Biochemist: The target is a GINS subunit domain-containing protein from Trypanosomatidae, with the sequence: MIKNYFDLSSILSNEELIPVTFTTPLFGLGKDVNPRTAEGETHDEVQVGSTATLPLWAAVAFRQVGHIVPQVPSRYTTSVFREFKTDPLAVSLHAKSPYYYEAGLLLCAMLPTGDGNRLAGQLFRLYQLRYLKIIRAAAKKGFDLSDVREKLCESERDLLDALIRGMEEERQWYRSAF

The starting minibinder is: MDDFEDLIEEILKILEERNKGKISGDEAKEKLKRALRKILEQLDPDEIIELFDKLIEALSQDDIALLMKLFMQVAVES

Predicted structure:
Amino acid sequence: MIKNYFDLSSILSNEELIPVTFTTPLFGLGKDVNPRTAEGETHDEVQVGSTATLPLWAAVAFRQVGHIVPQVPSRYTTSVFREFKTDPLAVSLHAKSPYYYEAGLLLCAMLPTGDGNRLAGQLFRLYQLRYLKIIRAAAKKGFDLSDVREKLCESERDLLDALIRGMEEERQWYRSAF
Amino acid sequence: MDDFEDLIEEILKILEERNKGKISGDEAKEKLKRALRKILEQLDPDEIIELFDKLIEALSQDDIALLMKLFMQVAVES
Repeated sequence: MIKNYFDLSSILSNEELIPVTFTTPLFGLGKDVNPRTAEGETHDEVQVGSTATLPLWAAVAFRQVGHIVPQVPSRYTTSVFREFKTDPLAVSLHAKSPYYYEAGLLLCAMLPTGDGNRLAGQLFRLYQLRYLKIIRAAAKKGFDLSDVREKLCESERDLLDALIRGMEEERQWYRSAF
Repeated sequence: MDDFEDLIEEILKILEERNKGKISGDEAKEKLKRALRKILEQLDPDEIIELFDKLIEALSQDDIALLMKLFMQVAVES
């Protein structure tokens, strides 16, 4: 059984780093207890409000138990989604994240319900707009797709590559049928 | 138009049945993929955008995430 692309992209998207803010103290993780301190508890704890950078798999786990609040990365703000409406393919999603959609959906699960719904909807709408542009670009004969491909995140590259392969298979089928 | 609303209703019904436990997650996944293939085959690009704009208004974030992941799979497979 061949592992599908979704399993690999799920693993890699969970390795993306996001900033988080701790909402509970964490004892002893950031520093060893210094023998000089009589208030070792205050110096040994990660303070409420302190920030760290965690991979998404860890951020999700800490969020589920209420230890952190995620910081929304700039690449997922509403202002960035406004840019995409003007020209969905002009912006390089690969530069923002190779797994932009997958990581974005993981972020949605960590946000307050209203914010999470908004982001999930924005991600889905963005994929649909770019999906249509990718199909149109792939259908143009003689068009150099290397510039388009450079701007695509990995799931969009898989789509483009599948479209190209499908057109090649269709051409081969017609040749063999005659 | 009528096919448009029927497709929306089909997806909402599958999600409702999954969320109530009437069908398994794997069974819902396969039904949703079939519905998504119909959408890709039957609707033009502007209709697809409008359909999902309406669907998003009716869905929880977990349902949106599931549907998006399946849509991305179906788009590559087609």

Structural biologist: All structures and effects on binding here are computed predictions, untested by experiment.

Biochemist: How does p.Ile64Leu/p.Leu67Met/p.Met72Gln fare?

Structural biologist: It ranks lower than the start, which stays. In binder helix 4, Leu64 loses contact with the target's Phe124, Met67 only grazes that ring, and Gln72 keeps target Tyr127 but loses Tyr101. Binder Phe71 also leaves Phe124. Poorer coverage of these aromatic rings may be the cost, though no single replacement can be blamed.

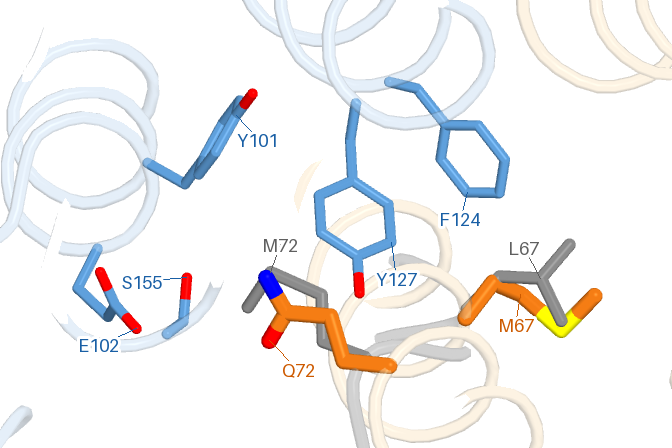
Binder replacements p.Met72Gln and p.Leu67Met, with old side chains gray and new ones orange, near target Tyr101, Phe124 and Tyr127 in blue. The close-ups each come from a single predicted structure, whose polar contacts are dashed; a bond that most other predictions lack is treated as absent in the text.

Biochemist: What about p.Pro45Trp?

Structural biologist: The predicted effect is neutral, so proline stays. Pro45, in binder helix 3, rests against target Leu132. Tryptophan also reaches target Tyr131, but binder Leu40 loses that ring, so one contact may simply substitute for another.

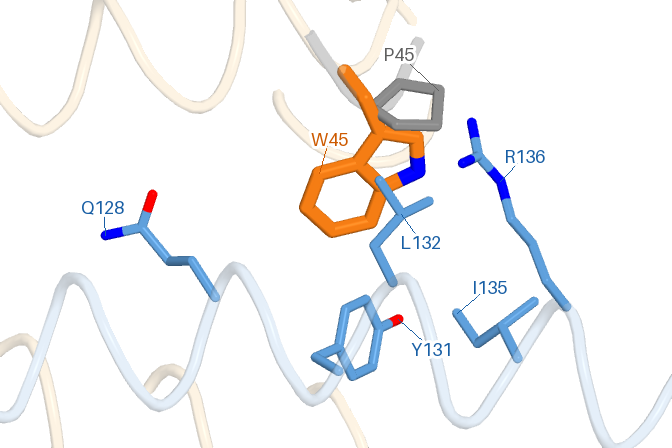
Replacement p.Pro45Trp with target Tyr131 and Leu132.

Biochemist: And p.Ala75Thr?

Structural biologist: This candidate ranks higher and becomes the best design so far. Alanine, in helix 4, touches target Tyr131. Threonine keeps that contact and adds packing and a hydrogen bond with target Tyr127. The larger side chain plausibly fills the space by these tyrosines better, although contacts also shift along binder helix 3.

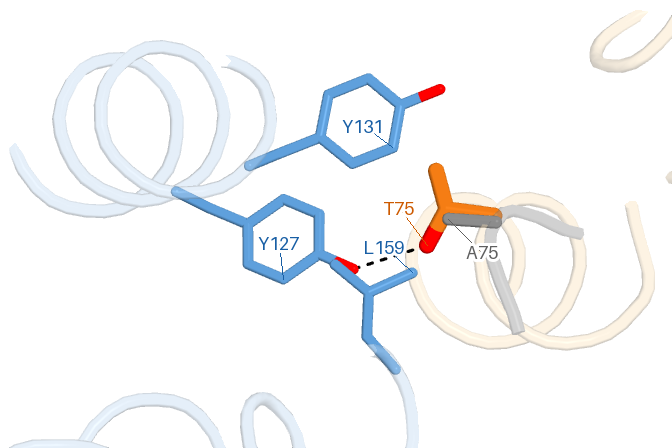
Replacement p.Ala75Thr with target Tyr127, Tyr131 and Leu159.

Biochemist: With Thr75 in place, what does p.Ile56Leu/p.Gln61Lys/p.Val76Thr do?

Structural biologist: The predicted effect is positive, and all three replacements carry forward. Binder residue 56, in helix 3, moves from target Asn117 and Ala120 onto Phe124, a good hydrophobic partner for leucine. In helix 4, Gln61 hydrogen-bonds to the backbone of target Thr113, whereas Lys61 bonds to the backbone of target Cys108 and Leu111 and uses its own backbone to bond with Asn117. Its amine may suit the exposed carbonyls where that target helix ends. Thr76 keeps target Asp158 but loses Leu159. Which replacement drives the gain is unresolved.

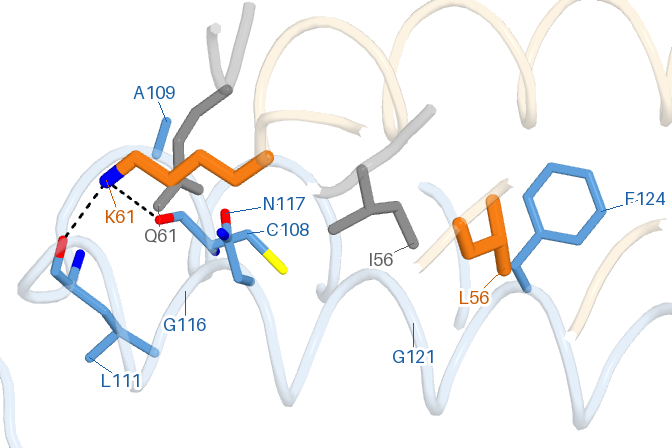
Replacements p.Gln61Lys and p.Ile56Leu with target Cys108, Leu111, Asn117 and Phe124.

Biochemist: What happens with p.Leu67Lys?

Structural biologist: By the model, it is far less likely to bind than the best design so far. Leu67, in binder helix 4, lies against target Phe124. The lysine cannot be placed reliably, so its contacts are unknown, but burying a charge beside that ring would probably be costly.

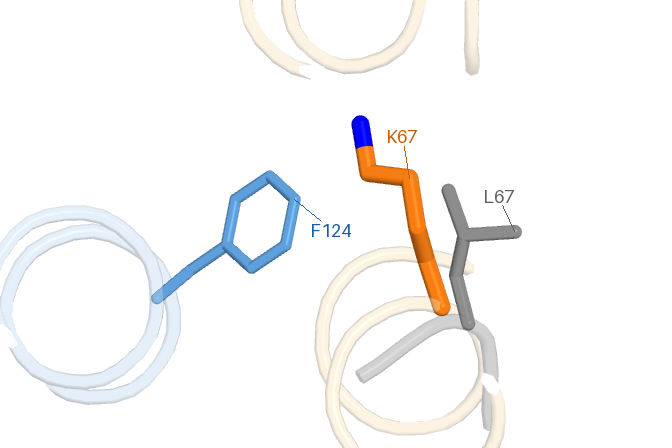
Replacement p.Leu67Lys with target Phe124.

Biochemist: How does p.Lys61Asn compare?

Structural biologist: It ranks far lower, so lysine stays. Asparagine retains the hydrogen bond to target Cys108 but gives up those to Leu111 and Asn117, along with packing against Gly116 and Asn117. It seems too short to span this part of the target.

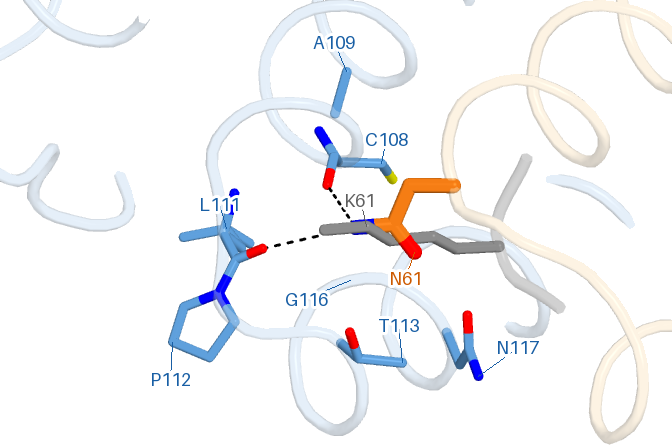
Replacement p.Lys61Asn with target Cys108, Leu111, Gly116 and Asn117.

Biochemist: What does p.Met72Arg give?

Structural biologist: A strongly negative predicted effect. Methionine, in helix 4, lies against target Tyr101 and Tyr127. Arginine forms a salt bridge with target Glu102 but loses Tyr101, while binder Met68 loses Tyr127. The earlier glutamine also loses Tyr101, suggesting that hydrophobic packing here is worth more than a new charge pair.

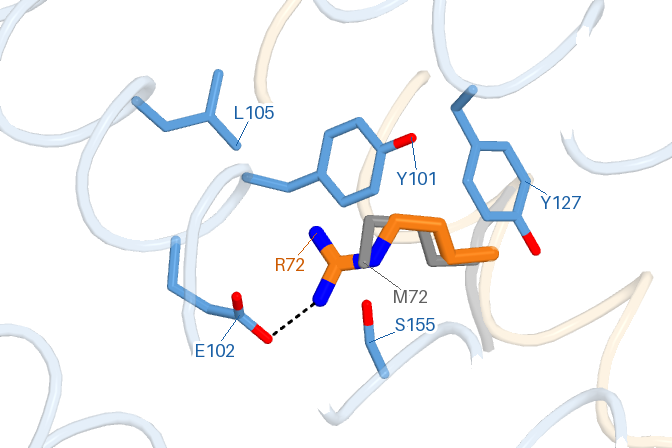
Replacement p.Met72Arg with target Tyr101, Glu102 and Tyr127.

Biochemist: And p.Leu59Val?

Structural biologist: That candidate ranks far lower. Leu59, in a binder loop, only brushes target Asn117, and valine has no persistent contact. Binder Lys61 loses its bond to target Cys108, and binder Ile49 leaves target Leu132. The direct contacts don't explain so large a drop; valine's branching near the backbone might disturb the loop.

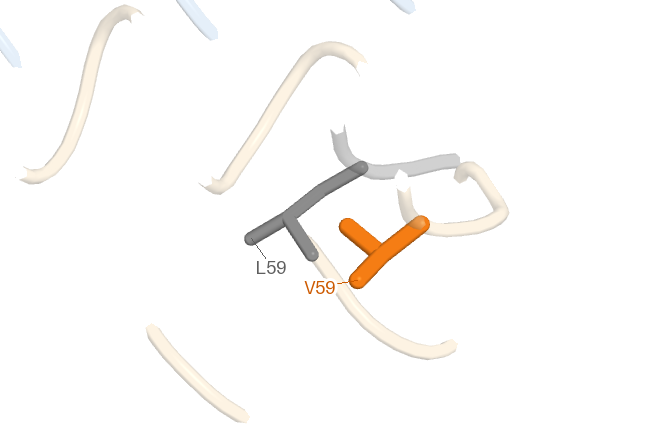
Replacement p.Leu59Val, with no target residue near enough to draw.

Biochemist: What about p.Phe52Ser/p.Met68Phe/p.Phe71Trp?

Structural biologist: The model makes it much less likely to bind. Ser52, in binder helix 3, keeps target Phe124 but loses Gln128. In helix 4, Phe68 touches the same residues as methionine, Trp71 trades target Tyr127 for Gln128, and binder Ile64 leaves target Ala120. Removing a ring while adding bulk nearby may spoil the fit around Phe124, but the effects cannot be separated.

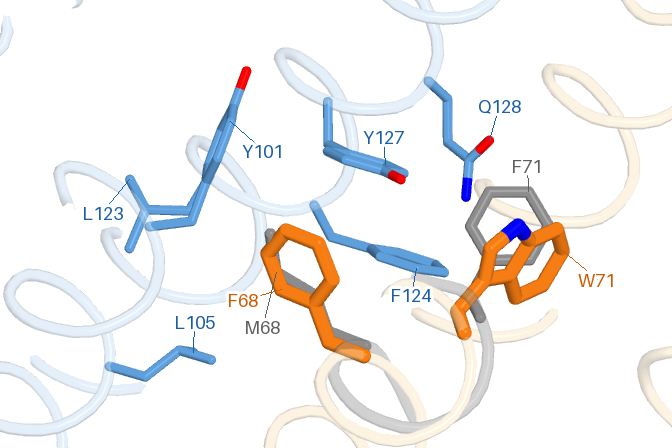
Replacements p.Met68Phe and p.Phe71Trp with target Leu105, Phe124, Tyr127 and Gln128.

Biochemist: How does p.Leu40Ala do?

Structural biologist: Its predicted effect is strongly negative. Leucine, in helix 2, meets target Tyr131, which alanine hardly reaches. Yet earlier candidates lose that contact without ranking lower, so it is an incomplete explanation. Leucine may also support the packing of the binder's own helices.

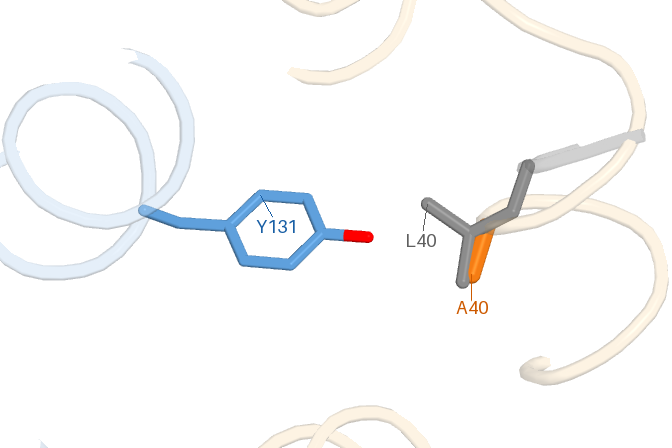
Replacement p.Leu40Ala with target Tyr131.

Biochemist: And p.Phe52Leu?

Structural biologist: It ranks lower, so phenylalanine stays. Both side chains reach from helix 3 to target Phe124 and Gln128, so the contacts alone don't account for the difference. Perhaps a broad aromatic ring fits against Phe124 more closely than leucine does.

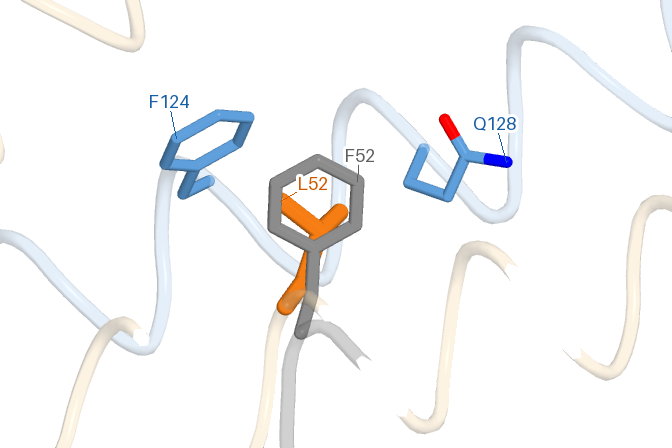
Replacement p.Phe52Leu with target Phe124 and Gln128.

Biochemist: What does p.Asp26Phe do?

Structural biologist: The ranking is essentially unchanged, and aspartate stays. Neither side chain at this helix 2 position makes lasting contact with the target, which probably explains why such different chemistry matters so little.

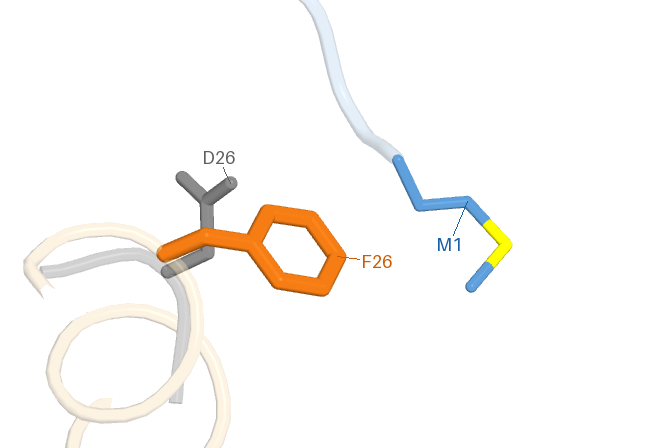
Replacement p.Asp26Phe with target Met1.

Biochemist: How about p.Thr75Met?

Structural biologist: By the model, it is about as likely to bind, so threonine stays. Methionine gives up the hydrogen bond to target Tyr127, keeps Tyr131 and gains Leu159. Extra hydrophobic packing may compensate, so the hydrogen bond appears to be just one way to use this site.

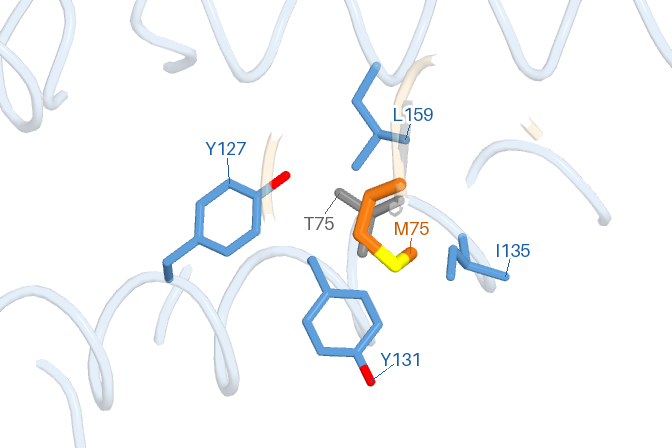
Replacement p.Thr75Met with target Tyr127, Tyr131 and Leu159.

Biochemist: What happens with p.Met68Val?

Structural biologist: It ranks far lower than the best design so far. From helix 4, methionine extends into a hydrophobic patch formed by target Tyr101, Leu105, Leu123, Phe124 and Tyr127. Valine reaches only Leu105 and Phe124, probably leaving the patch underfilled.

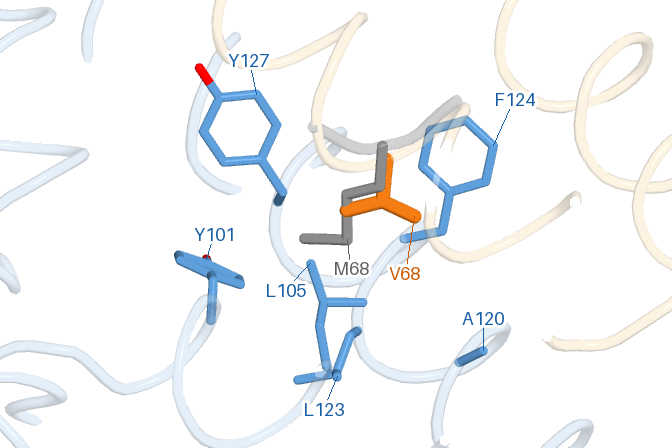
Replacement p.Met68Val with target Tyr101, Leu105, Leu123, Phe124 and Tyr127.

Biochemist: How does p.Leu40Val/p.Asp53Trp/p.Lys61Leu compare?

Structural biologist: This candidate is far less likely to bind, by the model. Binder Val40 scarcely reaches target Tyr131. In helix 3, Asp53 forms a salt bridge with target Arg125, whereas tryptophan only rests against it. Leu61 touches target Cys108 and keeps its own backbone bond to Asn117, but has no amine to bond with the backbone of Cys108 and Leu111. Binder Met68 also loses target Tyr127. The missing polar interactions plausibly contribute, though each replacement's share is unknown.

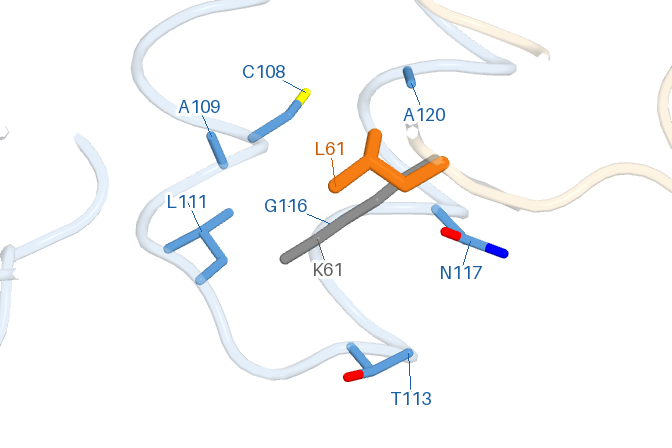
Replacement p.Lys61Leu with target Cys108, Leu111, Gly116 and Asn117.

Biochemist: And p.Met68Leu?

Structural biologist: The predicted effect is positive, and the replacement is kept. Leucine loses target Tyr101 but holds Leu105, Leu123, Phe124 and Tyr127. No new contact explains the gain. Leucine reaches farther than valine and is less flexible than methionine, so it may fill the patch while giving up less freedom of movement.

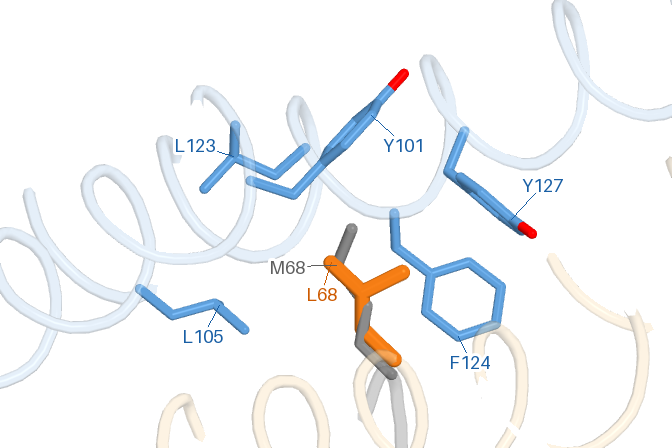
Replacement p.Met68Leu with target Tyr101, Leu105, Leu123, Phe124 and Tyr127.

Biochemist: Which design is best overall?

Structural biologist: The one carrying p.Ile56Leu/p.Gln61Lys/p.Met68Leu/p.Ala75Thr/p.Val76Thr. It ranks far higher than the start, and its interface is predicted with confidence. Its sequence is: MDDFEDLIEEILKILEERNKGKISGDEAKEKLKRALRKILEQLDPDEIIELFDKLLEALSKDDIALLLKLFMQVTTES

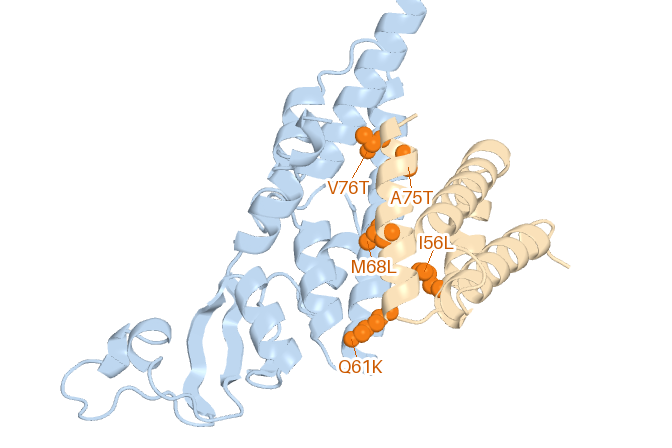
The final complex, with the target pale blue, the binder pale orange and the side chains that differ from the start as orange spheres.

Biochemist: What does this target want from a binder?

Structural biologist: The predictions favor a close hydrophobic fit around target Phe124 and Tyr127, supplied by binder helices 3 and 4. That means an aromatic ring at 52, leucine at 67 and 68, and methionine at 72 to reach target Tyr101, with binder Leu56, Ile64 and Phe71 completing the surface. At the edges, they favor a long hydrogen-bond donor, lysine, at 61 for the backbone of target Cys108 and Leu111, and threonine or methionine at 75 beside target Tyr131. The best design also keeps binder Asp53 paired with target Arg125, though that pair's value is never isolated.

They argue against positive charges at binder positions 67 and 72, and against shorter side chains at 40, 59, 61 and 68, even where the direct contact looks minor. Extra aromatic bulk at 26 or 45 brings no predicted benefit.